Interviewer: The starting design is a 71-residue minibinder against a bacterial DnaD domain-containing protein.

Target: MVAKSIIIPELKRVLKPPFAWINRRFLFNGFLAELSPQENLLYFFLVLVADRDGLSYYNYDKICQLLKLDVDDYVQARNSLIEKKLIALDNCLFQVLTLPEREKQVKLKQVQARSKESDFQAIANIFSKLTQFSGQS

Starting design: SLKDRVLTPEIRRGLRRVFREVRKFAKIDGMSEDETIEFGKRILESEARKHGVSPEVLQIVQDELEKFMRQ

A model of the two together, with the target as the first chain:
Amino acid sequence: MVAKSIIIPELKRVLKPPFAWINRRFLFNGFLAELSPQENLLYFFLVLVADRDGLSYYNYDKICQLLKLDVDDYVQARNSLIEKKLIALDNCLFQVLTLPEREKQVKLKQVQARSKESDFQAIANIFSKLTQFSGQS
Amino acid sequence: SLKDRVLTPEIRRGLRRVFREVRKFAKIDGMSEDETIEFGKRILESEARKHGVSPEVLQIVQDELEKFMRQ
């Protein structure tokens, strides 16, 4: 095992308010690996901007602009985070929630994943069919 | 016409399902009718680009979305 040493001592980070935090259970309980890159990006942004109660207020177009997300990708990501009970949303008011207990969720998620079609699958399916008309005059 | 070839009964059924989902998504954000239409058109534009759907077909679908939302 290699001992850790500070690489640039004069730039050692100092933690001063204001700051945001993420419970390490986000990694250890598998949320980081389970979420897509865009879902993780949105979650981390909402954690970063949240107040002490986990609350923030953002319009969708501002979030898409800040995170460089297409609107459909943002909608998919937010809906996934809501379904997984990581956030709540009501009229542009976001709430970052307490992380769910992982052991309790594993078996239920397997059943729901087999039986649920994603909100965006119908959109992707219809657009795949619409490509056959491209180039017709 | 291109519209008639695109809007088969199968496609119309799929589009109505899509439009209901867009309405559901917009409701979460508390959008007005006009905001919902703009929001939906942006979603359709992004999906069309990702699938290589022509601007002409996209316009047909966006017009149908607006008709659906203003009912």

How does it sit?

Designer: Mainly on its second and third helices. These cover two target regions: one around V71, V75 and R78, with acidic D70, D72 and D73, and a largely hydrophobic stretch from I123 to F133. Every structure and change in binding here is computed, not measured.

Interviewer: What happens with M31L and E47Q?

Designer: Loop residue M31 rests on target Y60; E47, in helix 3, contacts target D72, I123 and F127. Computed binding goes up, and both replacements enter the working design. L31 keeps the Y60 contact, while Q47 hydrogen-bonds to D72. Removing repulsion between acids probably helps, though neither replacement is tested alone.

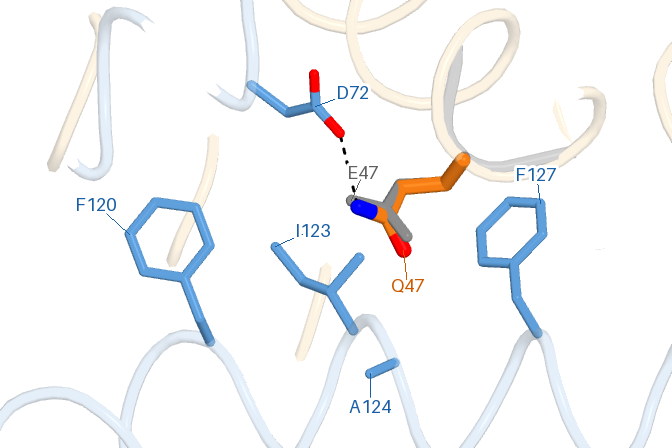
E47Q near target D72, I123 and F127, with the old side chain gray, the new orange and target residues blue. Throughout, dashed lines are the polar contacts of just the one model drawn; the text counts only contacts that most of the models share.

Interviewer: And L2R?

Designer: L2, in helix 1, grazes target F133. The predicted effect is neutral, so leucine stays. Arginine hydrogen-bonds to the F133 backbone, perhaps too peripherally to matter.

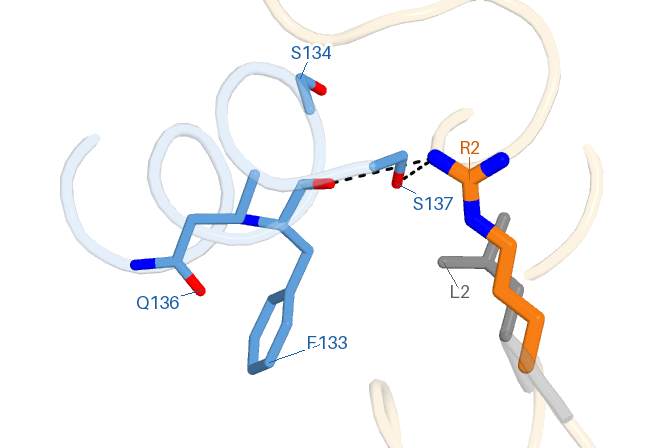
L2R near target F133 and S134.

Interviewer: What about F25L with D29M?

Designer: In helix 2, F25 contacts target V75, R78, D119 and F120, while D29 hydrogen-bonds to target Y74 and salt-bridges R78. This variant is expected to be a much weaker binder. L25 retains only V75, and M29 lies against Y60 and R78 without those polar bonds. Lost packing and charge pairing may both contribute.

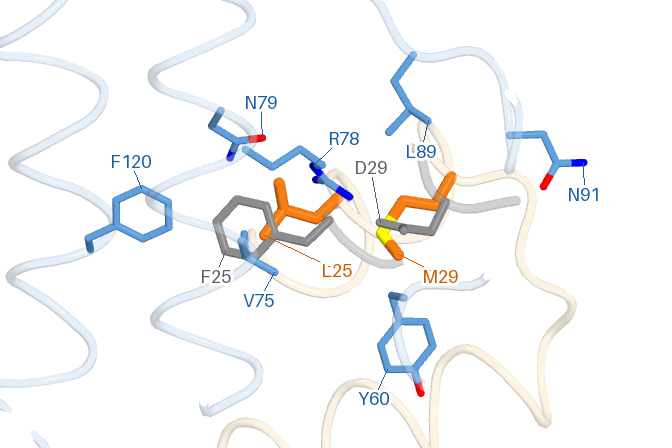
F25L and D29M near target Y60, V75 and R78.

Interviewer: How do V18F and Q47R fare?

Designer: V18, in helix 2, touches target I123; Q47 bonds to target D72. The predicted effect is strongly negative. No reliable bound arrangement emerges, so crowding by phenylalanine is only a guess.

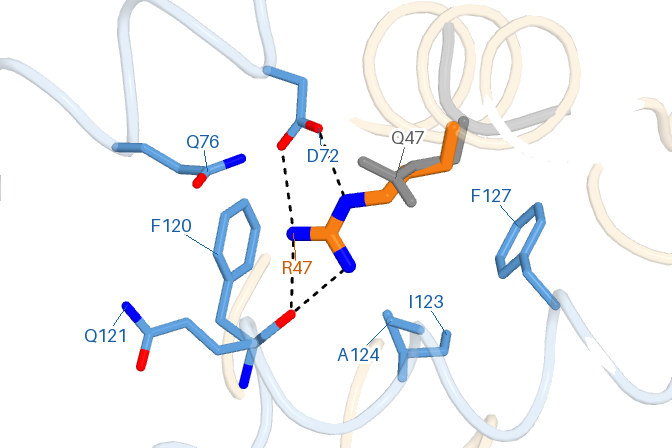
Q47R near target D72, I123 and F127.

Interviewer: And F25N with D29E?

Designer: F25 lies against target V75, D119 and F120, and D29 holds target Y74 and R78. The pair scores above the working design and is carried forward. N25 keeps V75 and adds hydrogen bonds to target R78 and N79. E29 preserves aspartate's bonds while packing against Y74 and R78. This patch seems to suit polar partners, though the credit is inseparable.

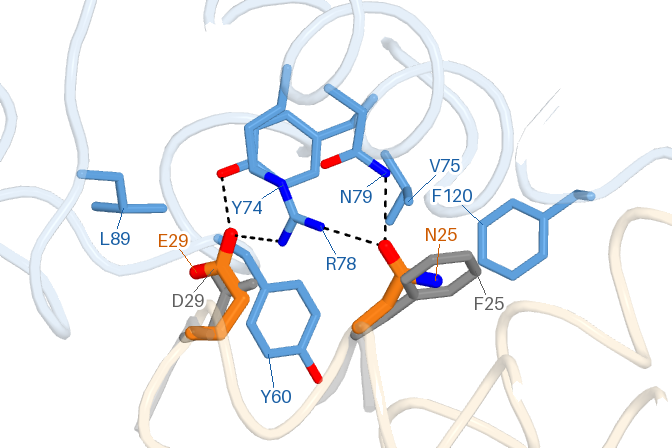
F25N and D29E near target Y74, R78 and N79.

Interviewer: What do V18A and F39D do?

Designer: V18 now meets target A122, I123 and I126; F39, in helix 3, covers target Y60, V71 and V75. Computed binding drops sharply, and the binder cannot be placed with confidence. Both replacements remove hydrophobic surface, a plausible cause.

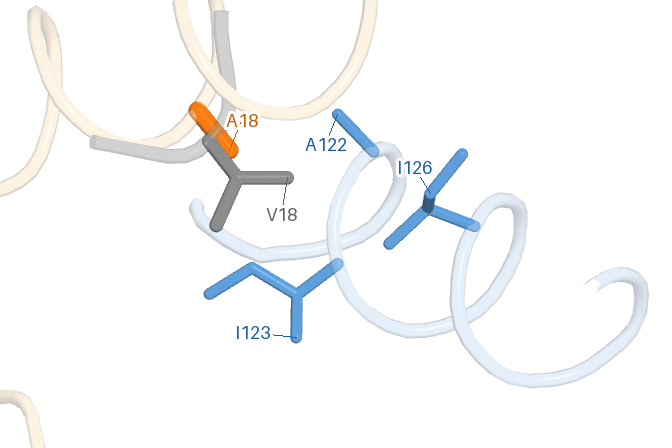
V18A laid onto the earlier design's pose, near target A122, I123 and I126.

Interviewer: What about N25Y with E29L?

Designer: N25 bonds to target R78 and N79, E29 to target Y74 and R78. This step is predicted to be very harmful. There is no trustworthy pose, but losing the polar partners of R78 would explain it.

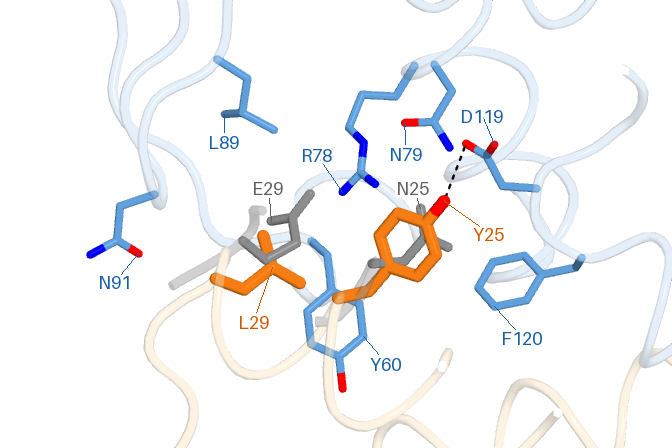
N25Y and E29L near target R78 and N79.

Interviewer: And I28W with A48V?

Designer: I28, in helix 2, leans on target R78; A48, in helix 3, on target F127. The variant scores below the working design. W28 reaches further, to target I82, L89 and N91, but V48 hardly meets F127, and binder H51 and S54 lose some packing. Valine may fit poorly there, outweighing anything tryptophan adds.

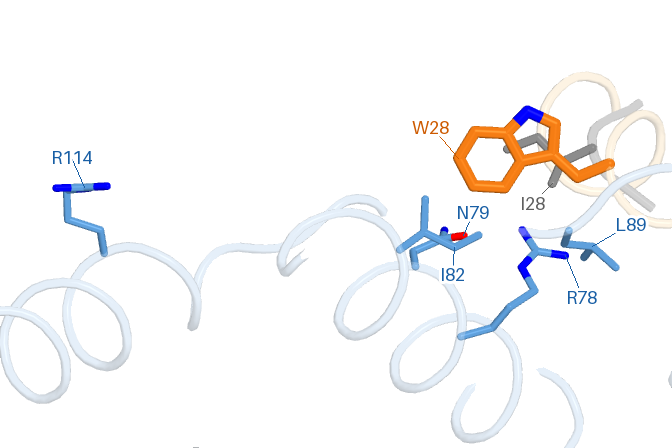
I28W near target R78, I82 and L89.

Interviewer: What does E21I do?

Designer: E21, in helix 2, only brushes target D119 and F120. The result is expected to be a stronger binder and becomes the working design. I21 packs against target D119 and I123, and binder K24 gains a salt bridge to D119. The replacement probably both adds packing and relieves repulsion.

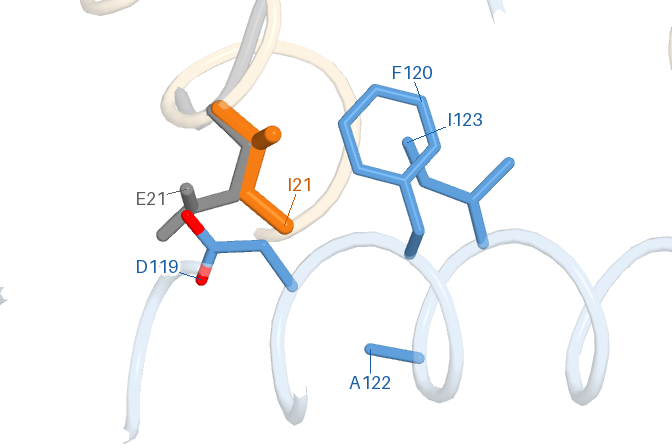
E21I near target D119 and I123.

Interviewer: And G52L?

Designer: This loop glycine makes a backbone hydrogen bond to target S134. Computed binding is about level, and glycine stays. Leucine loses that bond and merely skims target T131 and S134, suggesting the bond is dispensable.

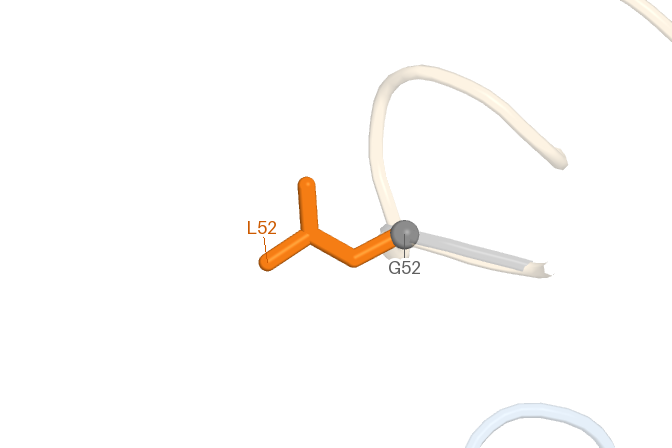
G52L, with no target residue close enough to draw.

Interviewer: How about S46R with Q47I?

Designer: Both helix 3 residues hydrogen-bond to target D72. The predicted effect is negative. R46 salt-bridges target D70, but binder R49 loses its own bridge there. I47 packs more widely, reaching target F120, yet both hydrogen bonds to D72 disappear, which may be the cost.

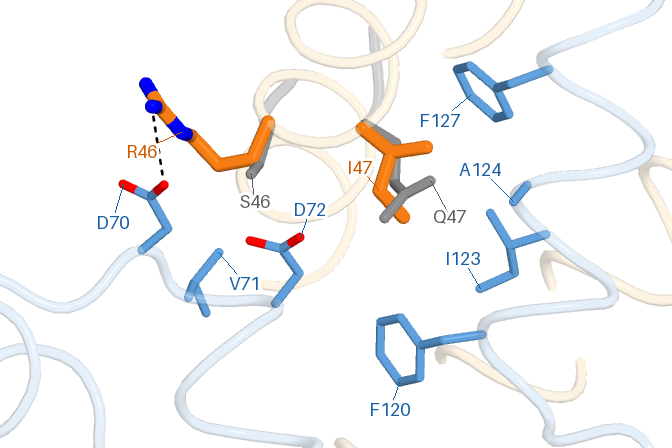
S46R and Q47I near target D70, D72 and F120.

Interviewer: And R5Y with E35L?

Designer: R5, in helix 1, lightly touches target F133 and Q136; E35, in helix 3, just reaches target Y60. The pair is predicted to be harmless, but is not kept. Y5 settles against F133 and L35 stays marginal, so these edge positions apparently matter little.

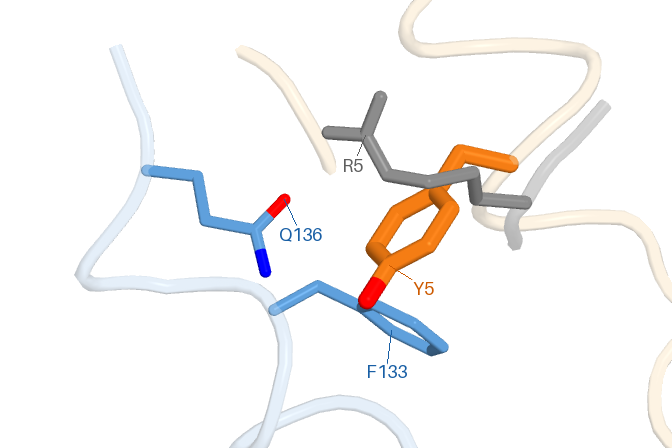
R5Y near target F133 and Q136.

Interviewer: What happens with V18I and I21L?

Designer: V18 contacts target I123 and I126, and I21 target D119 and I123. Computed binding goes down. I18 keeps the same partners, but L21 loses I123. Shape seems to matter as well as hydrophobicity, though either replacement could be responsible.

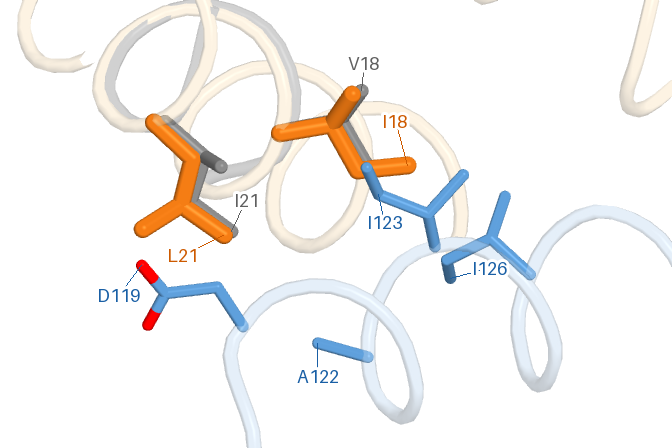
V18I and I21L near target D119, I123 and I126.

Interviewer: And Q47R alone?

Designer: Q47 bonds to target D72 and lies against target I123 and F127. The variant is expected to be a weaker binder. Arginine keeps that packing and salt-bridges D72, so the contacts do not explain the decline.

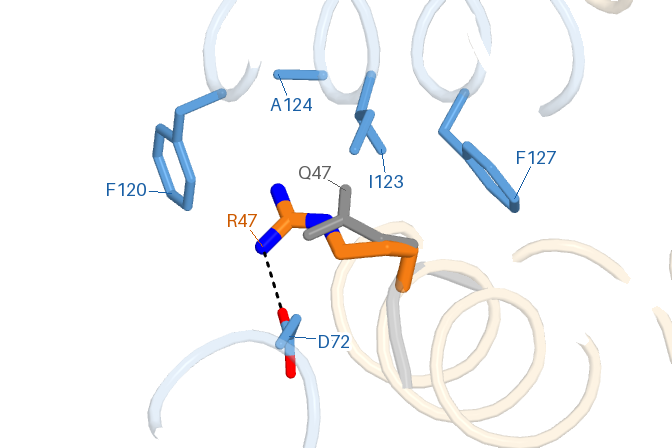
Q47R near target D72, I123 and F127.

Interviewer: What about I11V with R49P?

Designer: I11, in helix 2, touches target K129 and L130; R49, in helix 3, pairs with target D70. This step scores far below the working design. V11 contacts target I126 and L130, P49 has no stable partner, and binder S46 loses its bond to target D72. Proline probably distorts the helix, although its effect is not isolated.

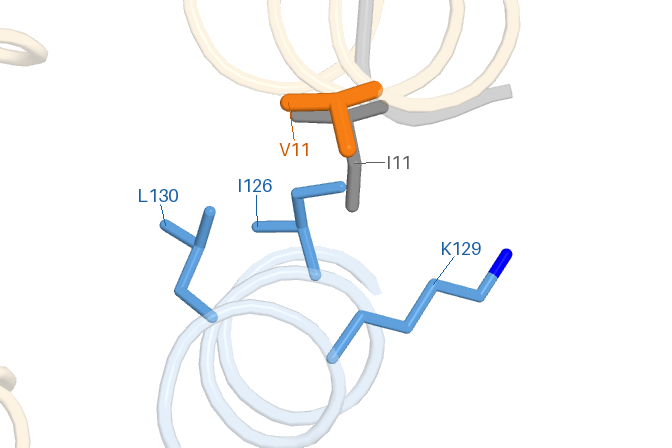
I11V near target I126, K129 and L130.

Interviewer: And F39E with V61M?

Designer: F39 covers target Y60, V71 and V75, while binder V61, in helix 4, grazes target L130. The predicted effect is severely negative, with no dependable pose. As with F39D, an acid replaces a ring on a hydrophobic patch, the likely problem, though each comes with another replacement.

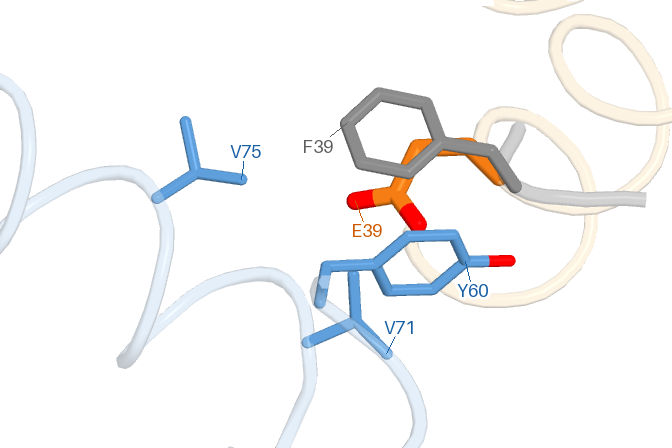
F39E laid onto the earlier design's pose, near target Y60, V71 and V75.

Interviewer: Which design ranks highest overall?

Designer: The one carrying E21I, F25N, D29E, M31L and E47Q. It is expected to be a much stronger binder than the start, with a confidently modelled interface.

Its sequence: SLKDRVLTPEIRRGLRRVFRIVRKNAKIEGLSEDETIEFGKRILESQARKHGVSPEVLQIVQDELEKFMRQ

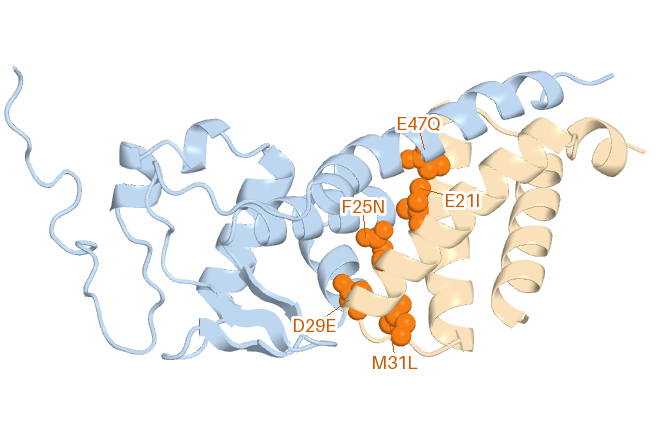
The final complex, target pale blue and binder pale orange, with side chains that differ from the start as orange spheres.

Interviewer: What does this target want from a binder?

Designer: The predictions favor well-fitting hydrophobic side chains: binder I11, V18 and I21 along target I123, I126 and L130, small A48 against target F127, and aromatic F39 over target Y60, V71 and V75. They favor an amide at 25 and an acid at 29 around target R78, neutral hydrogen bonders at 46 and 47 for target D72, and basic R49 and K50 facing that acidic patch.

They argue against acids at binder 21, 39 and 47, hydrophobic residues at 29, arginine at 47, resizing V18, and proline in helix 3. Only the cases against glutamate at 21 and arginine at 47 rest on single replacements; the others are inferred from pairs.